# Fitting a nanobody to the helical face of an Rrf2 family regulator

A surface that mixes hydrophobic side chains with acidic ones poses a chemical problem: a binder must cover the first without leaving the second stripped of water and unpaired. Such a site, formed by helices and adjoining loops, was examined on an Rrf2 family transcriptional regulator from a Candidatus Aminicenantes bacterium. All structures and binding outcomes described here were predicted by computation, not measured.

Target sequence: MKIPARIRYAVRILIELGKKKREPLPLHEIEKTQRVSSKFAKQILQPLERFGLVEGRRGRGGGYCLRLEPDKITLMDIFQAMGESMHLAPCLEAVGLCPRENYCGARDVWESLERILTDYFGRTTIRDLINKEQATGPD

Starting nanobody (VHH): EVQLVESGGGLVQAGGSLGLSCSASGLTARYYYTGWYRQAPGKQREFVARIYTNGNTDYADTVKGRFTISRDNAKNTVYLQMNSLKPEDTAVYYCSSTSFSGRAYWGQGTLVTVSS

Co-folded model of the target and the binder:
Amino acid sequence: MKIPARIRYAVRILIELGKKKREPLPLHEIEKTQRVSSKFAKQILQPLERFGLVEGRRGRGGGYCLRLEPDKITLMDIFQAMGESMHLAPCLEAVGLCPRENYCGARDVWESLERILTDYFGRTTIRDLINKEQATGPD
Amino acid sequence: EVQLVESGGGLVQAGGSLGLSCSASGLTARYYYTGWYRQAPGKQREFVARIYTNGNTDYADTVKGRFTISRDNAKNTVYLQMNSLKPEDTAVYYCSSTSFSGRAYWGQGTLVTVSS
């Protein structure tokens, strides 16, 4: 079970944008801090902008900023914006995919975990993650 | 147990309106991608409308301007208001909620018949 790379980098980028209040963060700063190419950074930022989580500003002093307050952006919003899924088990990916689907006791456990994680991702915000970084700070 | 229960289907004259409801239990609907799909006899199931966790909406081109999806978080219910109905809107309408993992939960469907 792995969180997709595009989700992980989207979360990190959104944290950095949220720390900047309303000041745009230039693309080259995002590339530098996240150690990613311009192409990869745009592959993250474009879906976030289309979904309405970030806003691009053109011209000198331009860059990206959040369109919403950090406490209004959940981890679930990021999954939806990026079009990514985090698969828990093959038997949960589609109805009828697993021949044991109607008698497998472990399937019920995976379904329960999926619901727990969905609820957690639905209530966890970019504000929460910013607060965690500020609380742990550099030691 | 997760359950999605559609209601509000029935017979309506062309040009009329109908409101569908999808009540969820065993999950918190606002944390899921919830949408409406429909299947006419002999056809494949097709997308109708979707509401995202942040409230953004998507519509199939065939229903834009006529249908409106909405969510009531307090009632854990997603609605589909269908206006200006046409005979080609006749189908079984299903609601579906999809998790972060790509797994979808489906209701049993509600029949909508639009007579000319």

Numbering is sequential along each chain and follows no antibody scheme. A script chose the edits, and each variant was built on and compared with the best design so far, called the current lead.

## The flanks of CDR1 and CDR3

In the starting binder, Thr28 grazed target Asp119 and Gly102 grazed target Ser85. The Thr28→Asn + Gly102→Ile form was predicted to perform worse than that design. No reliable pose emerged, so the cause remained uncertain, although replacing glycine may have restricted the shape of CDR3.

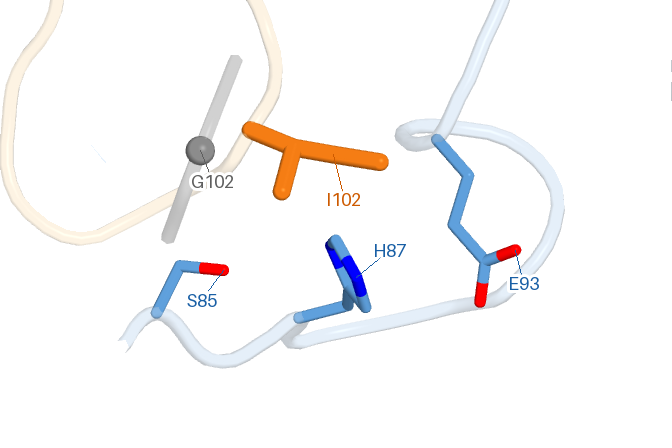
Gly102→Ile is shown with the old residue in gray, the new in orange, and target Ser85, His87 and Glu93 in blue. Dashes in these pictures mark polar contacts in a single prediction; only those that persist from model to model count as bonds in the text.

Arg30→Gln + Tyr105→Leu was examined next. Arg30 had no steady contact, whereas Tyr105 hydrogen-bonded to target Glu114. Predicted binding was greatly diminished, and the binder could not be placed with confidence. Leucine's lack of a hydroxyl was a plausible cause, but the edits were not separated.

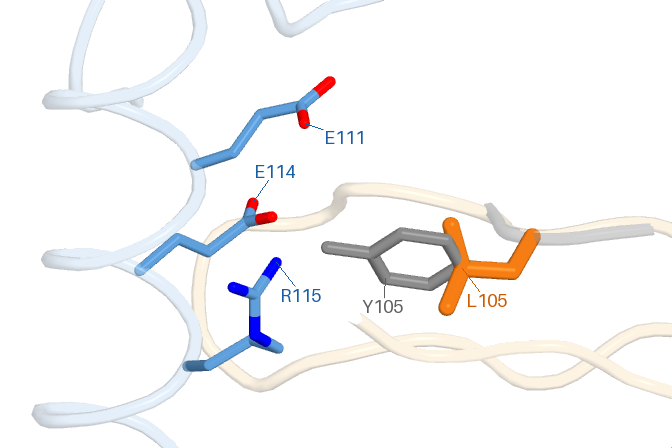
Tyr105→Leu, laid onto the earlier pose, is shown with target Glu111, Glu114 and Arg115.

## The hydrophobic patch and the Phe51–Gln80 edge

Asn54→Arg + Phe100→Val involved two loops. In CDR2, Asn54 lay against target Phe51 and bonded through its backbone to Asp77; in CDR3, Phe100 covered a target patch including Met76, Phe79, Met86, Leu88, Leu117 and Phe121. The pair helped predicted binding and became the current lead. Arg54 added a hydrogen bond to the Phe51 backbone and reached target Gly52 and Leu68. Val100 gave up target Leu88 and Glu114 but kept most of the patch and the backbone bond to Met86, adding another to Thr118. Longer reach at one position or an easier fit at the other could explain the gain.

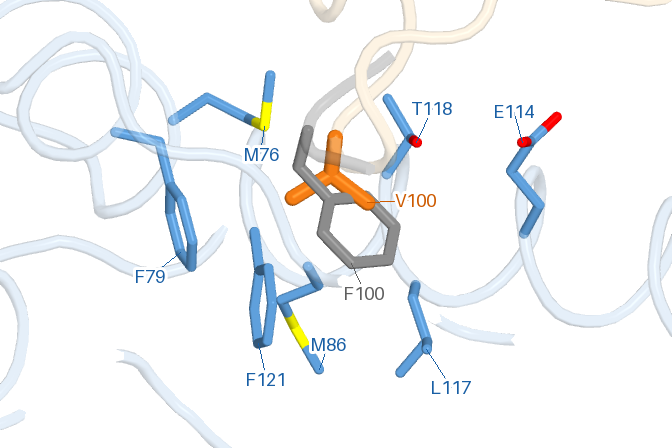
Phe100→Val is shown with target Met76, Phe79, Met86, Thr118 and Phe121.

Tyr33→Gln replaced a CDR1 ring that rested on target Gln80. This form performed better in the prediction and was carried forward. Gln33 only brushed Gln80, and binder Val100 stopped packing against target Met86, so the contacts did not explain the improvement.

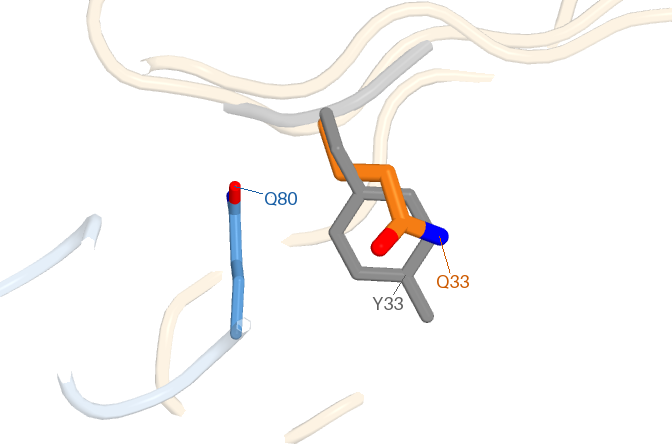
Tyr33→Gln is shown with target Gln80.

Thr53→Ser + Asn56→Gly altered CDR2, where Thr53 hydrogen-bonded to target Asp77 and Gln80 and packed against the latter, while Asn56 touched target Phe51. Modelled binding was diminished. Ser53 preserved the hydrogen bonds, but both positions lost their packing, which suggested that close nonpolar contact also mattered here.

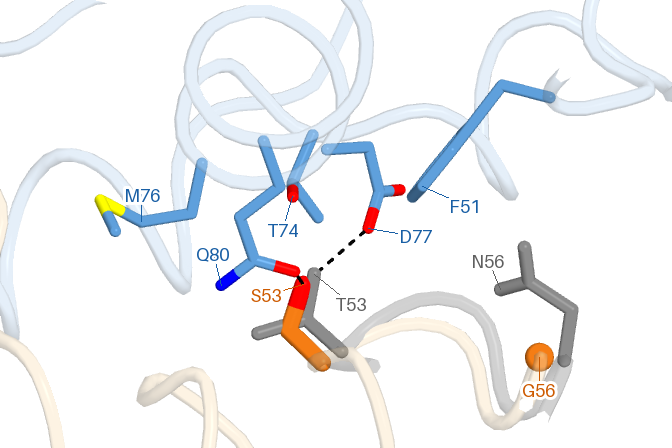
Thr53→Ser + Asn56→Gly is shown with target Phe51, Asp77 and Gln80.

## Around target Glu114

Ser99→Lys concerned a CDR3 serine that lay against target Glu114 and hydrogen-bonded to it. The edit severely hurt predicted binding. Lys99 formed a salt bridge with Glu114, but binder Val2, Val100 and Ser101 lost contact with target Arg115, Leu117 and Leu88, respectively. The long side chain probably disturbed its neighbours more than the charge pair could repay.

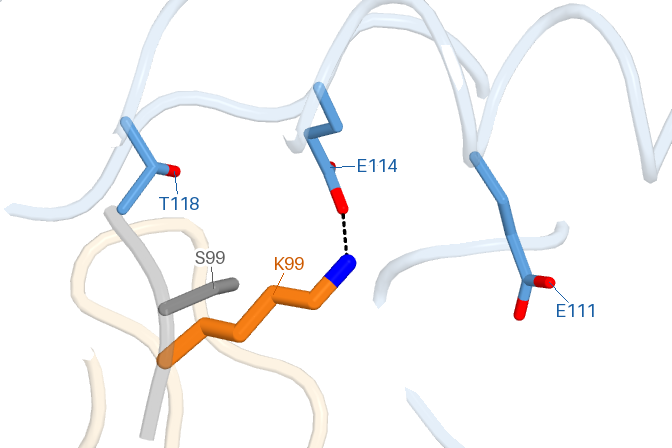
Ser99→Lys is shown with target Glu111, Glu114 and Thr118.

Tyr52→Phe + Ser99→Thr changed the same serine and a CDR2 ring resting on target Phe51 and Gln80. This form was predicted to perform on a par with the current lead and was not adopted. Both positions kept their contacts, as suited such conservative edits. A new hydrogen bond from binder Tyr32 to target Asp119 may have been offset by lost CDR3 packing.

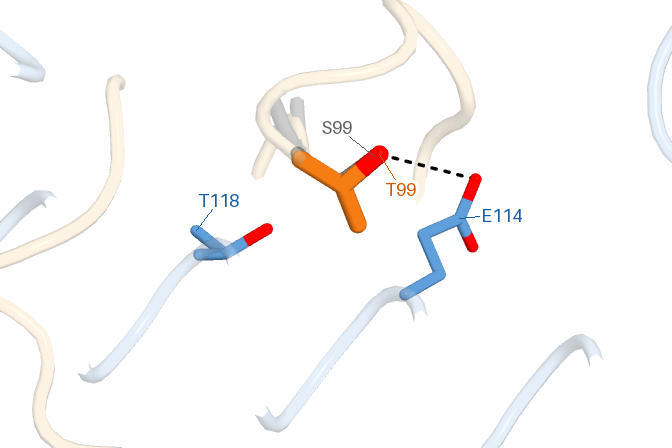
Ser99→Thr is shown with target Glu114 and Thr118.

Thr34→Asn + Ser99→Thr paired that edit beside Glu114 with one at a CDR1 position lacking steady target contact. Computed binding was enhanced, and the variant became the current lead. Thr99 held Glu114, the Tyr32 bond to Asp119 reappeared, and Asn34 stayed clear of the target. Asn34 may have influenced loop shape, but neither edit was tested alone.

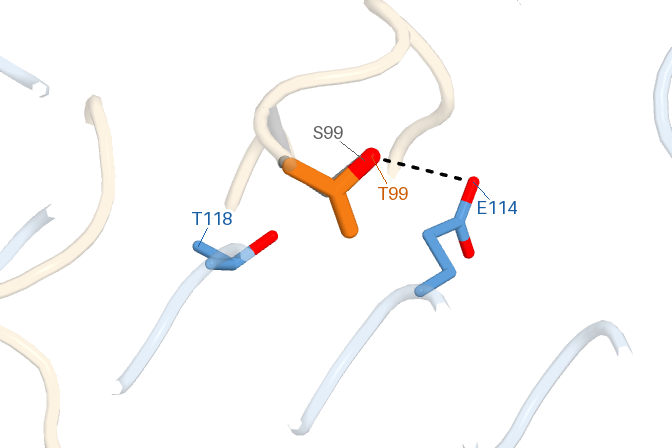
Ser99→Thr appears beside target Glu114 and Thr118.

## Across the three binding loops

Arg54→Thr + Ser101→Met replaced the arginine spanning target Phe51, Leu53 and Leu68, and a CDR3 serine hydrogen-bonded to target Glu114. The pair hurt predicted binding. Thr54 contacted only target Asp77, while Met101 lay against target His87, Leu88, Leu92 and Glu114 without the hydrogen bond. The added packing apparently did not cover these losses.

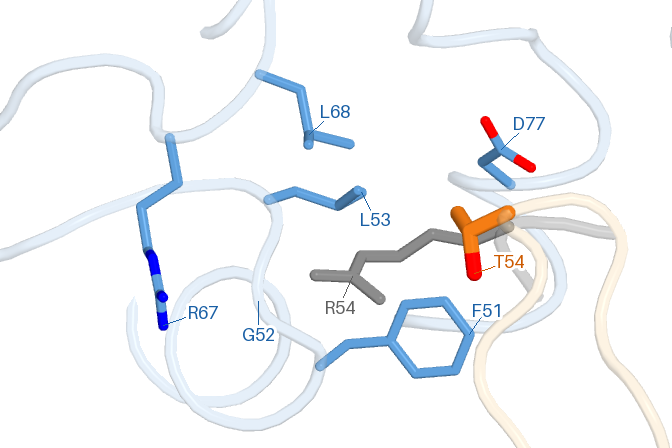
Arg54→Thr is shown with target Phe51, Leu53, Leu68 and Asp77.

Thr53→Tyr + Ser101→Ala changed two small hydrogen-bonding residues, the first engaging target Asp77 and Gln80 and the second Glu114. This form performed far worse than the current lead in the prediction. Tyr53 touched only target Thr74, and Ala101 met Glu114 without bonding to it. The ring was probably too large for the threonine's niche, though both losses may have counted.

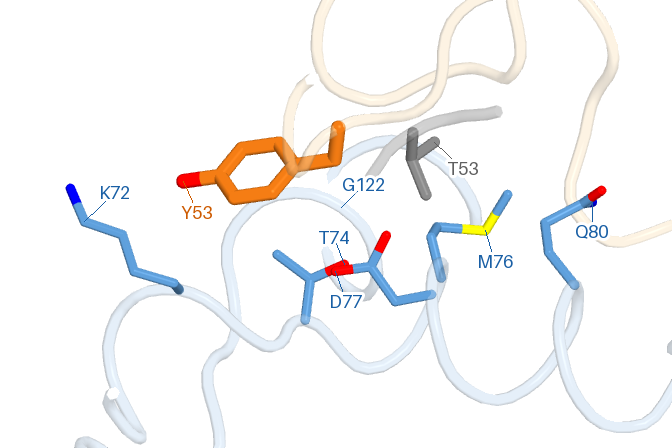
Thr53→Tyr is shown with target Thr74, Asp77 and Gln80.

Arg54→Asp + Thr99→Val was then examined. Arg54 had hydrogen-bonded to the backbone of target Phe51, and Thr99 to Glu114. Predicted binding was sharply diminished, with no dependable pose. A carboxylate near target Asp77 may have been repelled, and valine could not supply threonine's hydroxyl.

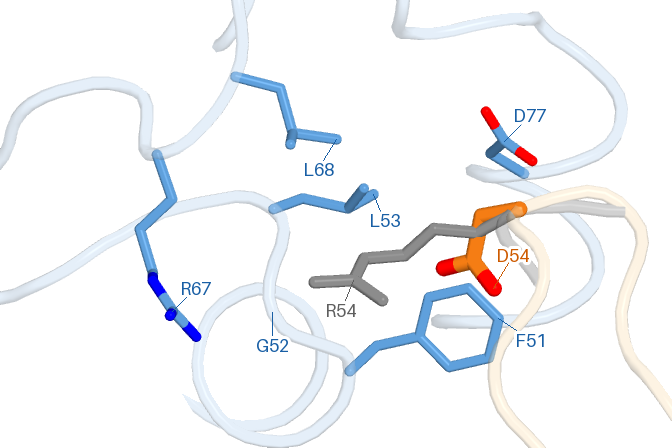
Arg54→Asp, laid onto the earlier pose, is shown with target Phe51, Leu68 and Asp77.

Tyr32→Trp concerned the CDR1 ring that rested on target Thr118 and hydrogen-bonded to Asp119. It badly hurt modelled binding. Trp32 kept the packing but lost the bond, and CDR2 contacts rearranged, with binder Arg54 leaving the Phe51 backbone for target Lys72 and Asp77. Tyrosine's size and hydroxyl both seemed better suited to this position.

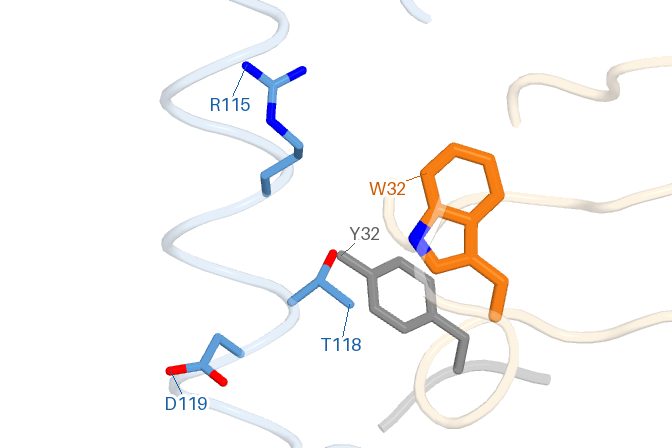
Tyr32→Trp is shown with target Arg115, Thr118 and Asp119.

Tyr52→Asn + Thr99→Ser replaced the ring on target Phe51 and Gln80 and the threonine bonded to Glu114. This form was predicted to perform far worse than the current lead. Asn52 retained only Phe51, Ser99 still held Glu114, and binder Tyr32 lost its bond to Asp119. Because serine had served in earlier leads, loss of the ring was the likelier cause.

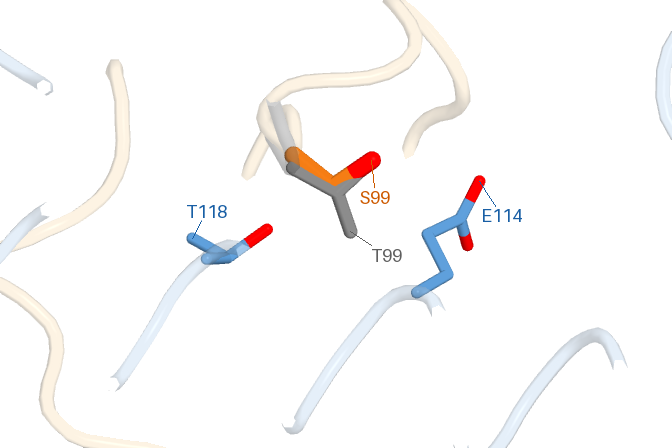
Thr99→Ser is shown with target Glu114 and Thr118.

## The CDR3 tip and the Asp77–Gln80 niche

Thr53→Phe + Val100→Gln altered the threonine bonded to target Asp77 and Gln80 and the valine in the hydrophobic patch. Computed binding was greatly diminished, and the pose shifted. Phe53 kept only a backbone bond to Gln80; Gln100 bonded to the backbone of target Glu84 but lost Phe79 and Phe121. A ring in a polar niche and an amide in a nonpolar one were both plausible liabilities.

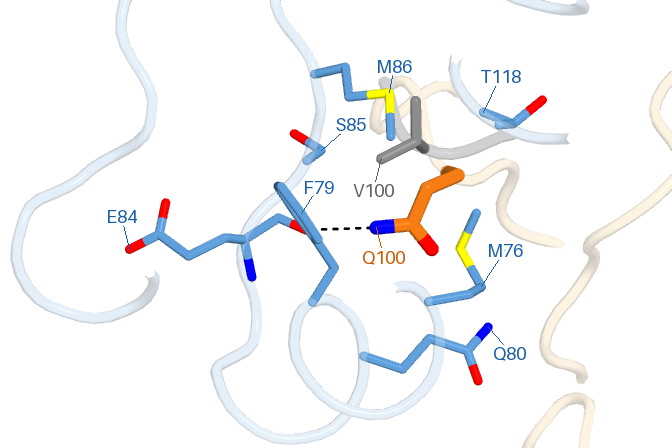
Val100→Gln is shown with target Met76, Phe79, Glu84 and Met86.

Thr99→Gly + Val100→Ile involved the same valine and its neighbour bonded to target Glu114. The pair left predicted binding about unchanged, and the current lead was retained. Gly99 made only glancing contacts, whereas Ile100 added packing against target Met86, Glu114 and Leu117. New bonds from the CDR3 backbone to Glu114 may also have compensated for the missing hydroxyl.

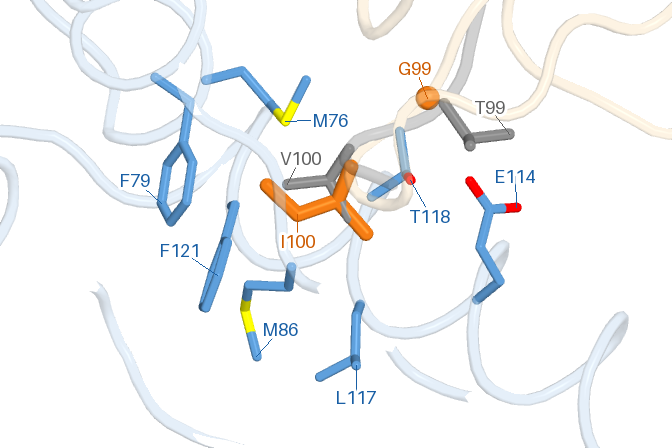
Thr99→Gly + Val100→Ile is shown with target Met86, Glu114, Leu117 and Phe121.

Ser101→Glu replaced another hydrogen-bond partner of target Glu114. This form performed far worse in the prediction and yielded no trustworthy pose. Repulsion between neighbouring carboxylates was the simplest inference.

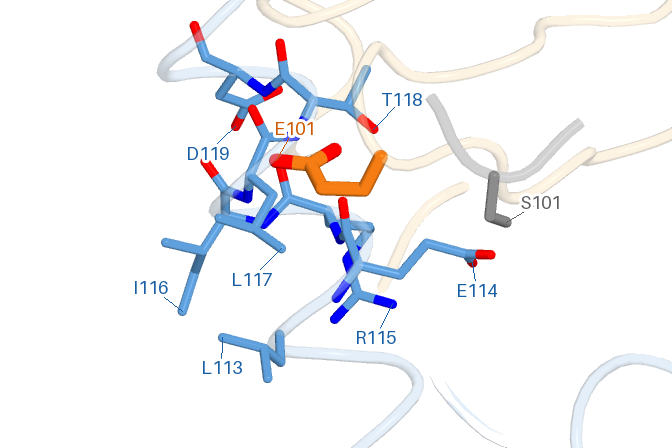
Ser101→Glu, laid onto the earlier pose, is shown with target Glu114, Leu117 and Thr118.

Gln33→Thr + Thr53→Tyr changed a residue that skimmed target Gln80 and one that bonded to both Gln80 and Asp77. Predicted binding was strongly diminished. Thr33 gained a hydrogen bond to Gln80, but Tyr53 merely lay against target Thr74 and Asp77, and binder Arg54 and Asn56 lost their packing against Phe51. Bulk at position 53 again appeared to unseat CDR2.

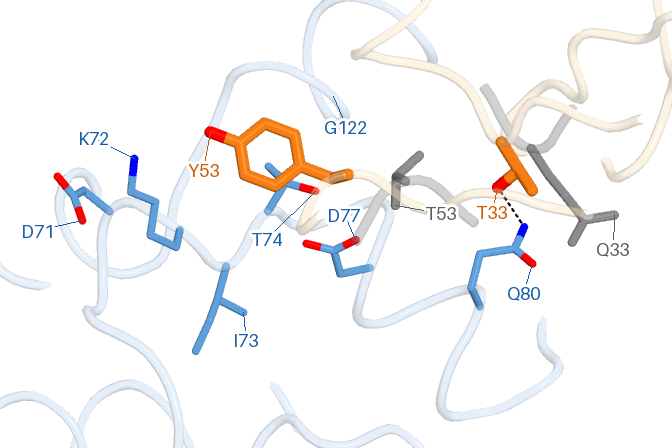
Gln33→Thr + Thr53→Tyr is shown with target Thr74, Asp77 and Gln80.

## The interface as a whole

The best design carried Tyr33→Gln + Thr34→Asn + Asn54→Arg + Ser99→Thr + Phe100→Val. It was predicted to bind far better than the starting nanobody, with a confidently modelled interface.

Final sequence: EVQLVESGGGLVQAGGSLGLSCSASGLTARYYQNGWYRQAPGKQREFVARIYTRGNTDYADTVKGRFTISRDNAKNTVYLQMNSLKPEDTAVYYCSSTTVSGRAYWGQGTLVTVSS

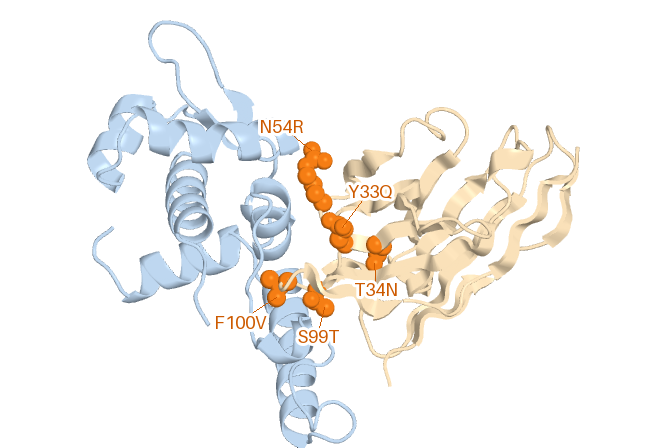
The final complex is shown with the target in pale blue, the binder in pale orange, and side chains that differ from the start as orange spheres.

The predictions favored a branched aliphatic residue at binder position 100, against target Met76, Phe79 and Phe121, flanked by small residues at 99 and 101 that allowed hydrogen bonding to Glu114. Binder Arg103, never varied, paired with target Glu111 and Glu114. In CDR2 they favored an aromatic ring at 52, threonine at 53 for target Asp77 and Gln80, and arginine at 54 reaching Phe51 and Leu68. In CDR1 they preferred tyrosine at 32, against target Thr118 and Asp119, and glutamine over tyrosine at 33.

Single edits argued against lysine at 99, glutamate at 101 and tryptophan at 32. Paired edits argued, less directly, against rings at 53, aspartate at 54 and polar amides at 52 or 100. Overall, the models favored a compact CDR3 tip and an intact CDR2 hydrogen-bond network over new contacts gained at their expense.